The target is a bacterial hemerythrin-like domain-containing protein.

Target sequence: MPLITWGPQILVGIEIVDRQHKRLVDLINELHEAMQENRSAEVLGHTFRELVDYTHTHFRTEENLLQKHGYENYAQHRKEHYIFTDQIEIYRDRFEAGALSVTQLLMEYLRGWLVTHITSSDRAYVPTLRAAGIN

Starting antibody Fv, numbered sequentially along each chain: VH: QVQLQQSGPELVKPGASVKISCKASGYTFTDYYMSWVKQRPGEGPEWIGRILPSDGITSSTGKFKDKATLTADKSSNTAYIHLSSLTSEDSAVYFCARSSLSIGFGYWGQGTTLTVSS VL: DIQMTQSPASLSASVGEAVTITCRLSENGPVYIAWYQQKQGKSPQLLVYRDDILAEGVPSRFSGSGSGTQFSLKINSLQPEDFGTYYCQHSRHKPSTFGGGTKLEIK

Modelled complex:
């Protein structure tokens, strides 16, 4: 069983956003599987770095869309993004220094944050993007 | 209120070492990186490196790898930079700054002037 | 490593004018841009972070903008207290580097 089951409950209904959310879910599930299989610290570190880098890519895509199309709560949405990205960058630095273990608690944090952000904050901007013709 | 209080000015001879302190208050010391910045007269700031006080993990530029050692004492909420084998090129103001990867350097110490003179 | 080229190196303007300071990155990368003001003999003070967010207490006449490899700080309606030196900085990518600075003088 993957840590996050991809399905309709996570879709927001914007094609590029849903595609990128799927990629994030896949990276989180890959990291969780590697942890449960006791893969090497090198494999875990590589997978975590990919997750961190794609998180930044995805957030830039959202922020550009929201700014371009005048989303009313753009500043608040960006604030959620930079709070999360600051924390996962700290985790990446610790991991690169050999000071971080991938734990079930970390994996539950990543799942909880992503699912809540998608189903709450991301869904809130959908009407704005659809009014601008983004589907 | 966040405050970073640095130790006083230092006048030292070439070849000596010096340790500059930065005492933090008004926030949870272990939650943020502390960065160190060098600024020579008439020049812009130059980032030396940073330390995460919770576990002592540091990173620095290659230029400063053998010149500067960053440490932190969690019990006194104090970060340190140790500068060794001093030359006149090390004469500068040294700042500590609380730093974040995405927010920049929001709080700075008052600076510590280091003068290396024969 | 990502280098920053800041322009102009110096700038003279009158109170009430608008000025724009620019930083250009040597390459596109996943960075965040901050802007600082430094008065002579003082530590730098954060004005803008994460490209366009004003730091607490910074007057709204300051604004940041940009994307990709080019970023700007704009000061609308310049005030006498705005003279000093301004620096851009990138973060997230190591090593973090500062721009060369822009000295702003009041005519």
């Amino acid at each position: 069983m993957p840590l996050i089951t991809w399905g309709p409950q996570i879709l927001v209904g914007i094609e590029i956003v849903d595609r990128q959310h799927k990629r994030l879910v896949d990276l989180i599930n890959e990291l969780h599987e590697a942890m449960q299989e006791n893969r090497s610290a090198e494999v875990l570190g590589h997978t975590f770095r990919e997750l961190v880098d794609y998180t930044h890519t995805h957030f830039r895509t959202e922020e550009n869309l929201l700014q371009k199309h005048g989303y009313e709560n753009y500043a608040q949405h960006r604030k959620e993004h930079y709070i999360f990205t600051d924390q996962i960058e700290i985790y990446r630095d610790r991991f690169e220094a050999g000071a971080l273990s991938v734990t079930q608690l970390l994996m539950e944090y990543l799942r909880g944050w992503l699912v809540t952000h998608i189903t709450s904050s991301d869904r809130a901007y959908v009407p704005t993007l659809r009014a601008a013709g983004i589907n | 209120q966040v405050q970073l209080q640095q130790s006083g000015p230092e006048l030292v001879k070439p070849g000596a070492s010096v340790k500059i302190s930065c005492k933090a208050s008004g926030y949870t010391f272990t939650d943020y990186y502390m960065s160190w910045v060098k600024q020579r007269p008439g020049e812009g700031p130059e980032w030396i490196g940073r330390i995460l006080p919770s576990d002592g993990i540091t990173s620095s530029t290659g230029k400063f790898k053998d010149k500067a050692t960053l440490t932190a004492d969690k019990s006194s909420n104090t970060a340190y930079i140790h500068l060794s084998s001093l030359t006149s090129e090390d004469s500068a103001v040294y700042f500590c700054a609380r730093s974040s990867l995405s927010i920049g350097f929001g709080y700075w110490g008052q600076g510590t002037t280091l003068t290396v003179s024969s | 490593d990502i280098q920053m080229t800041q322009s102009p190196a110096s700038l003279s303007a009158s109170v009430g004018e608008a000025v724009t300071i620019t930083c250009r990155l040597s390459e596109n990368g996943p960075v965040y841009i901050a802007w600082y003001q430094q008065k002579q003999g003082k530590s730098p003070q954060l004005l803008v972070y994460r490209d366009d967010i004003l730091a607490e207490g910074v007057p709204s006449r300051f604004s940041g903008s940009g994307s990709g490899t080019q970023f700007s700080l704009k000061i609308n309606s310049l005030q006498p207290e705005d003279f000093g030196t301004y620096y851009c900085q990138h973060s997230r990518h190591k090593p973090s580097t500062f721009g060369g600075g822009t000295k702003l003088e009041i005519k």

All structures and effects on binding described here come from computation, and none has been measured.

Round 1 makes VL D51N/D52T, and predicted binding is reduced. In the starting design, VL Asp51 forms a salt bridge with target Arg60, while VL Asp52 only grazes target Gln67. Removing both charges may weaken attraction to this basic spot, though the variant cannot be placed reliably. The start remains the running best.

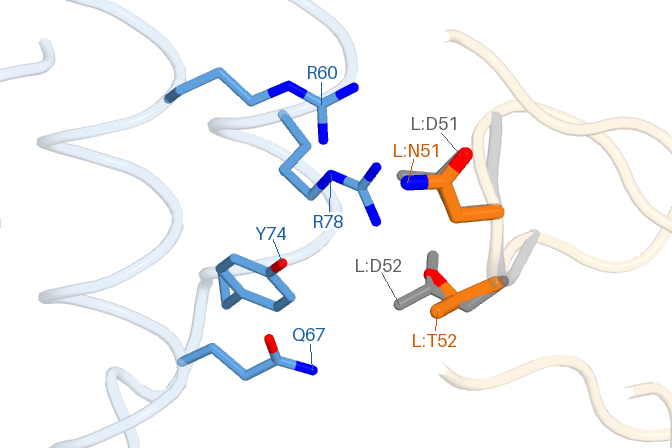
VL D51N/D52T overlaid on the earlier pose near target Arg60 and Gln67, with old side chains gray, new ones orange and target residues blue. These views use one predicted model apiece and draw its polar contacts as dashes; some don't hold up in repeat predictions, and the text doesn't count them.

With VH L52G/L101D in round 2, predicted affinity falls sharply, and no dependable pose emerges. VH Leu52 lies against target Ile90, and VH Leu101 against target Glu89, with its backbone hydrogen-bonded to target Asp86. Glycine gives up a hydrophobic contact and aspartate brings negative charge toward two acids, so either could be responsible.

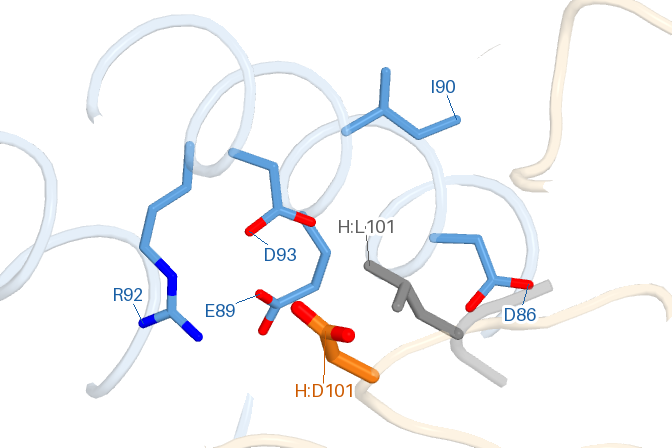
VH L101D with target Asp86, Glu89 and Ile90.

Round 3, VL D51R/D52E, gives a poorer predicted binder. Its pose is uncertain, but a positive charge replacing the salt-bridge partner of target Arg60 is plausibly repelled.

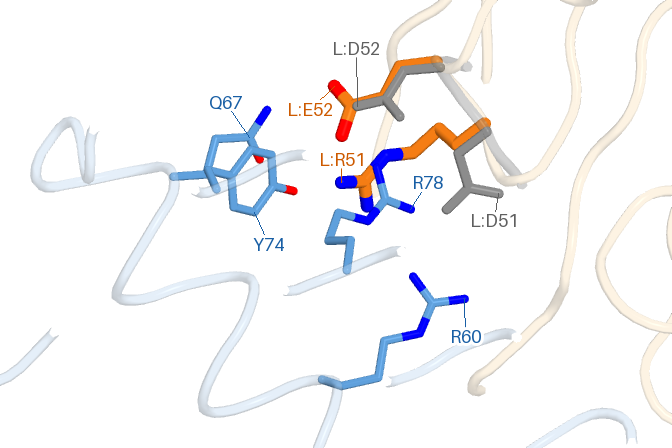
VL D51R/D52E overlaid on the earlier pose near target Arg60, Gln67 and Arg78.

In round 4, VL Y32M/R50K weakens the modelled interaction. VL Tyr32 hydrogen-bonds to target His56 and rests against both it and target Arg60; methionine has neither the ring nor the hydroxyl. VL Arg50 pairs with target Glu63 but sits near the like-charged target Arg78. Lysine keeps the charge, and without a trustworthy pose its effect is unclear.

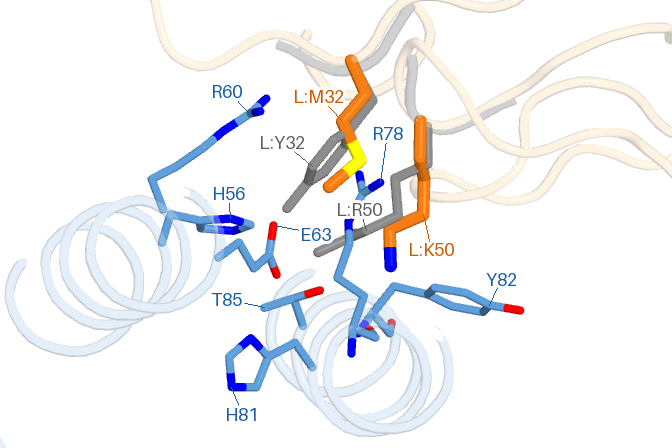
VL Y32M/R50K overlaid on the earlier pose near target His56, Arg60, Glu63 and Arg78.

Round 5 introduces VH I103R/VL D51Y, and predicted affinity rises. In CDR-H3, VH Arg103 keeps the isoleucine's contact with target Tyr82 and adds packing and a salt bridge with target Asp86. Its long stem and charged tip seem suited to this aromatic and acidic pair. VL Tyr51 gives up the bridge to target Arg60 and finds no lasting partner, while VL Arg92 loses contact with target His56. The arginine at VH 103 is the likelier source of the gain, and both mutations enter the running best.

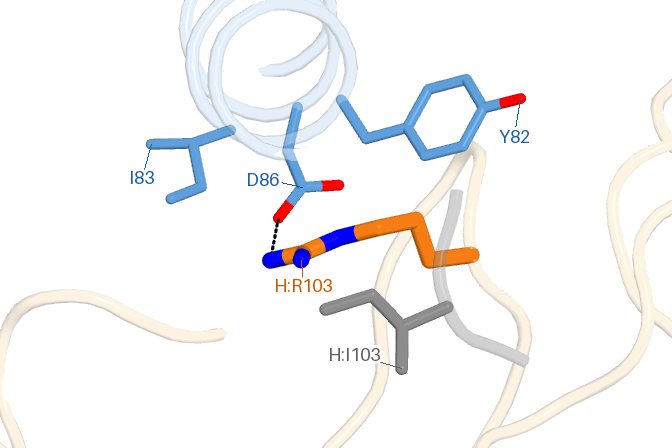
VH I103R with target Tyr82, Ile83 and Asp86.

VH I57T/S100G, in round 6, is predicted to impair binding severely. In the running best, VH Ile57 touches target Arg94 and Ala99, and VH Ser100 hydrogen-bonds to target Asp86. The variant has no credible pose; lost hydrophobic surface, the missing hydroxyl or a looser CDR-H3 could each contribute.

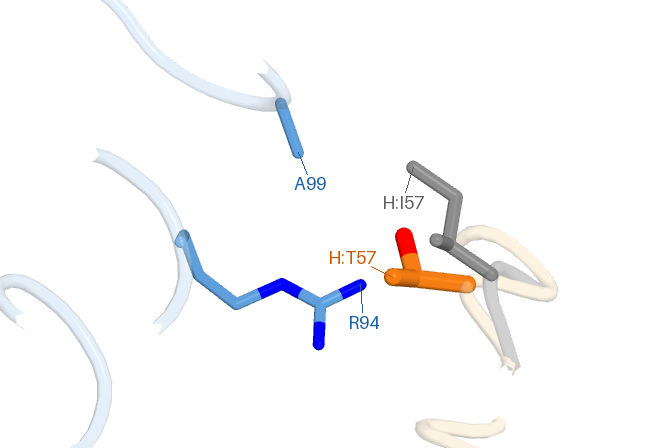
VH I57T overlaid on the earlier pose near target Arg94 and Ala99.

Round 7 tries VH Y33G/S102R, a much poorer predicted binder whose placement is unresolved. Glycine removes the VH Tyr33 ring from target Ile90 and its hydrogen bond from target Asp93. Arginine could in principle pair with target Asp86, but may be too large for the site where VH Ser102 hydrogen-bonds to it.

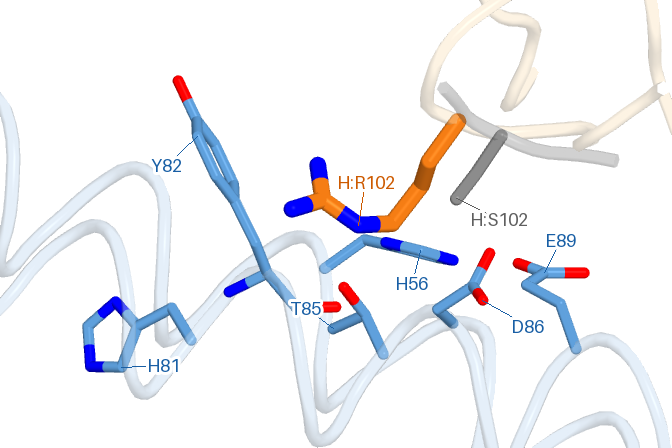
VH S102R with target Tyr82, Thr85, Asp86 and Glu89.

After VH R50Y/S100T in round 8, predicted binding is essentially unchanged. VH Tyr50 replaces the arginine's salt bridge to target Asp93 with a hydrogen bond. VH Thr100 keeps the serine's hydrogen bond to target Asp86 and adds some packing. Both acids appear to accept these alternative donors, although opposing effects could cancel. The round 5 design stays the running best.

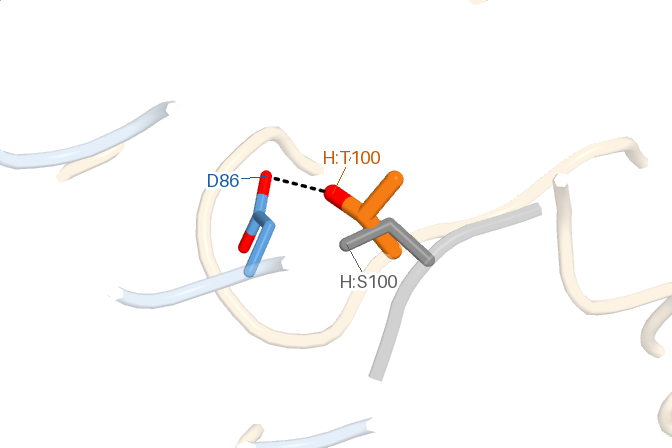
VH S100T with target Asp86.

Round 9 makes VH D31K/L52D, and the modelled interaction gets far weaker, with no reliable pose. VH Asp31 only brushes target Ile90, whereas VH Leu52 now lies along target Arg94. An aspartate might seem a match for that arginine, but the site may need nonpolar bulk more than charge.

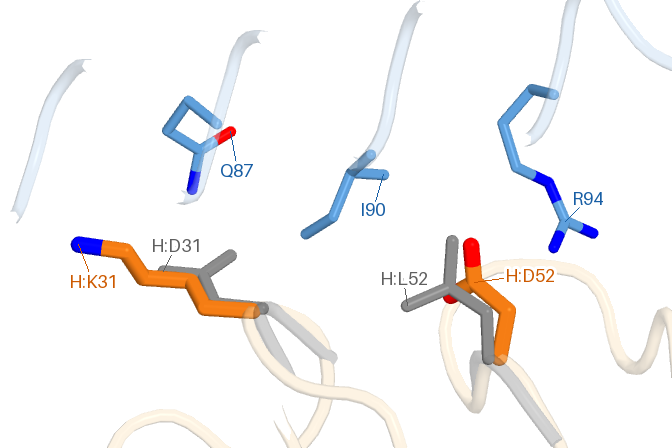
VH D31K/L52D overlaid on the earlier pose near target Gln87, Ile90 and Arg94.

Predicted binding is reduced by VH Y33F/I57V in round 10. Lacking the hydroxyl, VH Phe33 loses the hydrogen bond to target Asp93 and moves from target Ile90 to lie against Asp93 and Arg94. VH Val57 touches target Ala97 in place of Arg94 and Ala99. The pose shifts, breaking the VH Ser102 bond to target Asp86 and the VL Arg92 bridge to target Glu89. These small groups may help hold the whole interface in register.

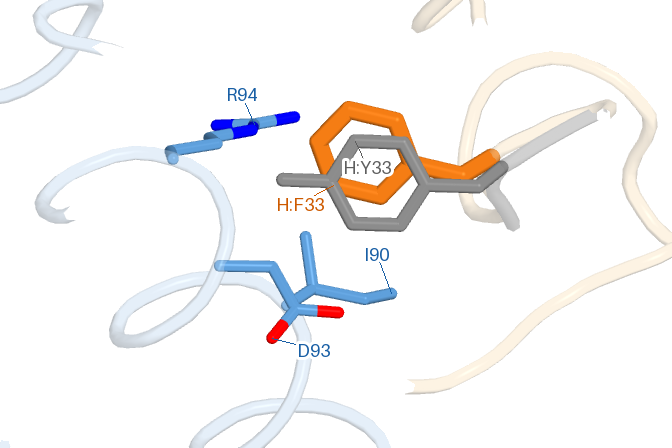
VH Y33F near target Ile90, Asp93 and Arg94, with the old binder overlaid on the new pose.

Round 11 pairs VH L52W/VL K94Y, and predicted affinity drops steeply. Tryptophan enlarges the side chain beside target Arg94, while tyrosine removes a positive charge that only skims target Asp93. The variant's pose is too uncertain to show which matters.

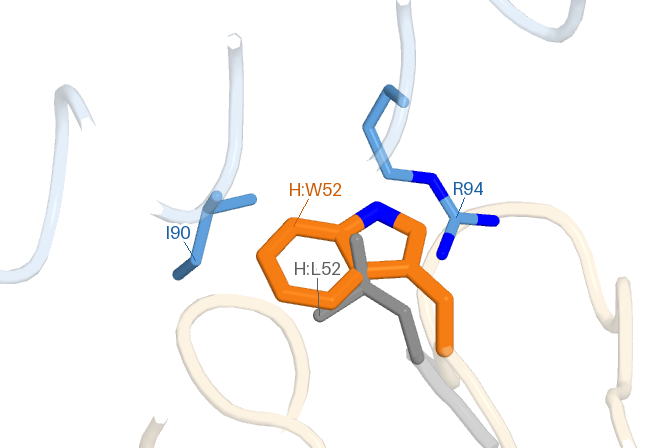
VH L52W overlaid on the earlier pose near target Ile90 and Arg94.

VH L52Y/VL R92E, in round 12, is a poorer predicted binder. VH Tyr52 reaches target Ile90 as well as Arg94, but VL Glu92 holds no stable contact. The arginine it replaces bridges target Asp53 and Glu89 despite lying near target Arg92. Reversing that charge probably costs more than the aromatic ring gains.

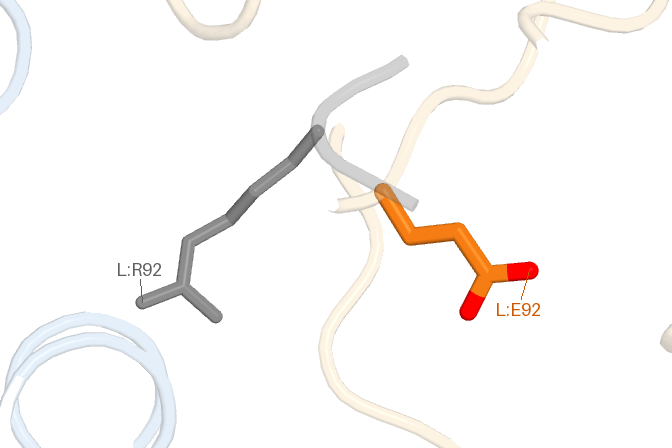
VL R92E, with the old binder overlaid on the new pose and no target residue near enough to draw.

In round 13, VH Y33I/VL R92Y greatly weakens the modelled interaction and leaves the pose undetermined. VH Ile33 cannot hydrogen-bond to target Asp93, and VL Tyr92 cannot form salt bridges with target Asp53 and Glu89. The loss may reflect weaker pairing with the target's acids at both sites.

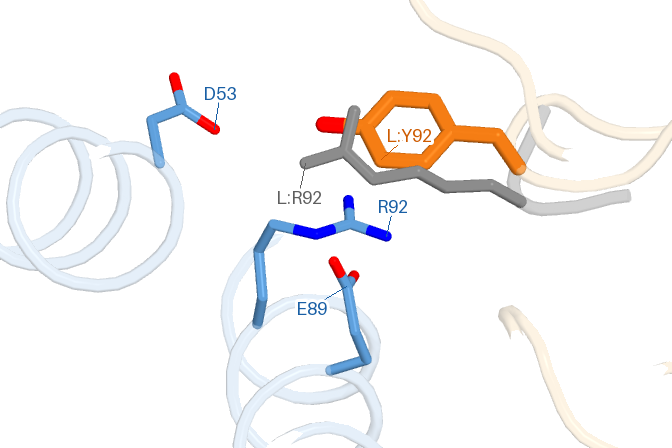
VL R92Y overlaid on the earlier pose near target Asp53, Glu89 and Arg92.

Round 14 combines VH L52W/VL R50Y, and predicted binding is greatly improved. VH Trp52 covers target Ile90 and Arg94, where leucine reached only Arg94. VL Arg50, by now hydrogen-bonded to target His56, becomes a tyrosine that lies against target Arg78 and Tyr82 and makes a backbone hydrogen bond to Arg78. VL Asp52 also gains a salt bridge to that arginine. Broad rings, and one less positive charge near target Arg78, plausibly explain the gain. Since the tryptophan is tolerated here, round 11's loss points to VL K94Y or to that particular pairing. This variant becomes the running best.

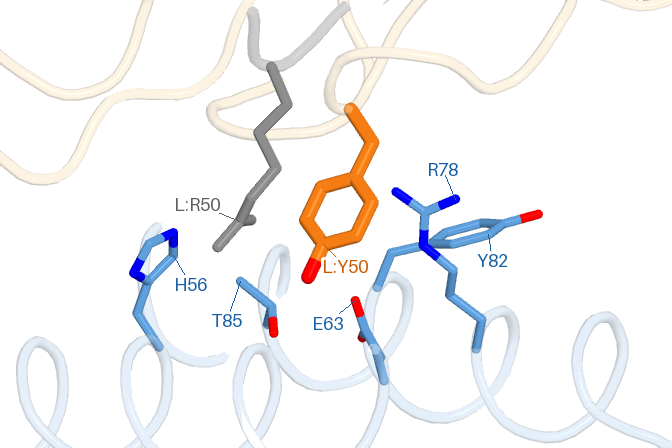
VL R50Y with target His56, Glu63, Arg78 and Tyr82.

With VH Y33D/D55Q in round 15, predicted affinity falls. VH Asp33 forms a salt bridge with target Arg94 but gives up the tyrosine's packing against target Ile90, Asp93 and Arg94 and its hydrogen bond to Asp93. VH Gln55 loses the aspartate's bridge to target Arg94, and VH Trp52 slips off target Ile90. Relocating the bridge apparently cannot make up for the missing ring.

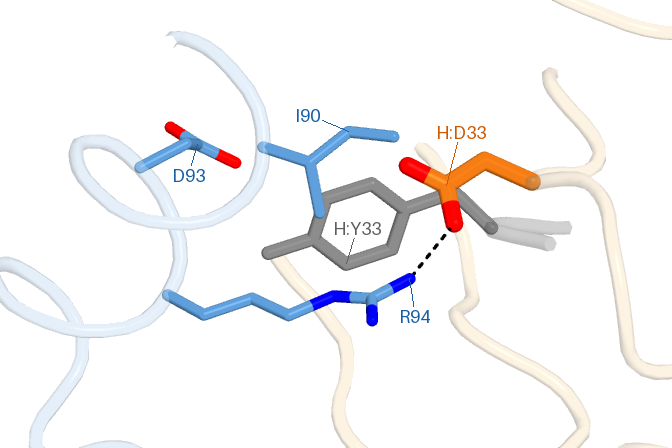
VH Y33D with target Ile90, Asp93 and Arg94.

Round 16, VH R50T/VL Y51H, is predicted to impair binding. VH Thr50 loses the arginine's bridge to target Asp93 and, unlike the tyrosine of round 8, seems too short to supply a hydrogen bond instead. In the running best, VL Tyr51 touches target Arg60 and hydrogen-bonds to target His56; histidine keeps only the first contact.

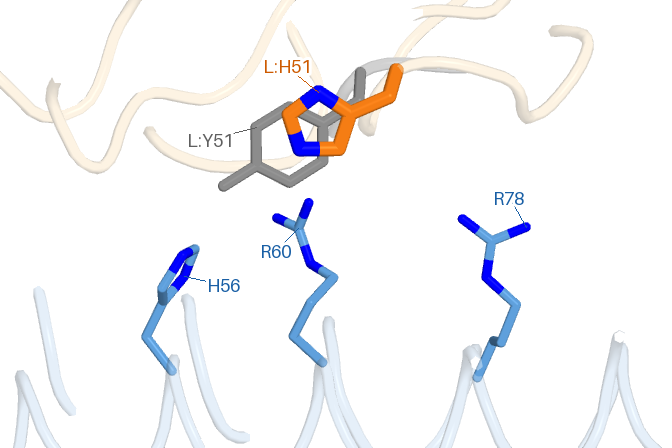
VL Y51H with target His56, Arg60 and Arg78.

In round 17, VL Y51E/P95L makes the modelled interaction stronger. VL Glu51 trades the tyrosine's contacts for a salt bridge with target Arg60, restoring the starting charge pair with a longer side chain. VH Arg50 gains a bridge to target Glu89, while a few packing contacts are lost. Neither proline nor leucine at VL 95 steadily touches the target, so any contribution there is probably indirect. Both mutations are kept.

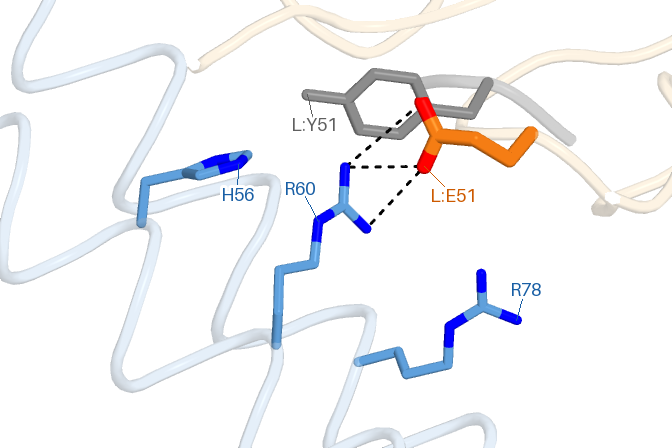
VL Y51E with target His56, Arg60 and Arg78.

The round 17 design is the best overall, carrying VH L52W/I103R and VL R50Y/D51E/P95L. It is a far better predicted binder than the start, with a confidently modelled interface.

Final sequence: VH: QVQLQQSGPELVKPGASVKISCKASGYTFTDYYMSWVKQRPGEGPEWIGRIWPSDGITSSTGKFKDKATLTADKSSNTAYIHLSSLTSEDSAVYFCARSSLSRGFGYWGQGTTLTVSS VL: DIQMTQSPASLSASVGEAVTITCRLSENGPVYIAWYQQKQGKSPQLLVYYEDILAEGVPSRFSGSGSGTQFSLKINSLQPEDFGTYYCQHSRHKLSTFGGGTKLEIK

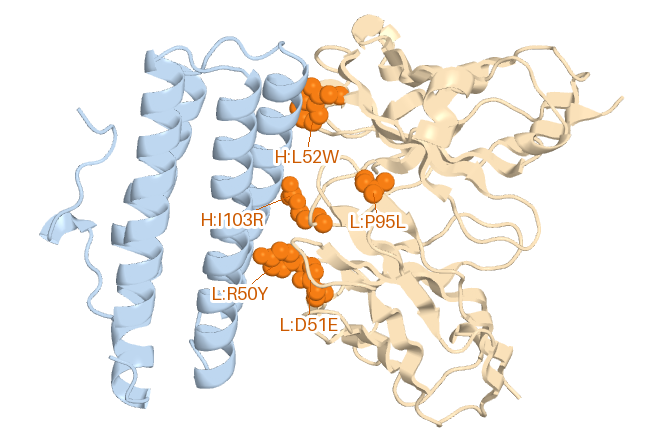
The final complex, with the target pale blue, the binder pale orange and side chains that differ from the start as orange spheres.

The predictions favor aromatic packing combined with locally matched charges, although mutations came in pairs and individual roles are inferred. Around target Ile90, Asp93 and Arg94, they favor tyrosine at VH 33, a large ring at VH 52, an acid at VH 55 and isoleucine at VH 57. The target's acidic stretch of Asp86, Glu89 and Asp93 suits hydrogen-bond donors and positive charges: arginine at VH 103, small hydroxyl side chains at VH 100 and 102, and a long donor at VH 50, with VH Leu101 packing alongside.

On the light chain, the predictions favor tyrosines at VL 32 and 50 against target His56 and Tyr82 respectively. Acids at VL 51 and 52 match target Arg60 and Arg78, though tyrosine is tolerated at VL 51. VL His93 and Lys94 engage target Glu89 and Glu96 in the final model. Variants replacing VL Arg92 fare worse, although it is not among the final contacts.

The changes to avoid, on these predictions, are replacing VH Tyr33, shrinking VH 52 or 57, putting acids at VH 101 or VL 92, and facing target Arg60 with another positive charge.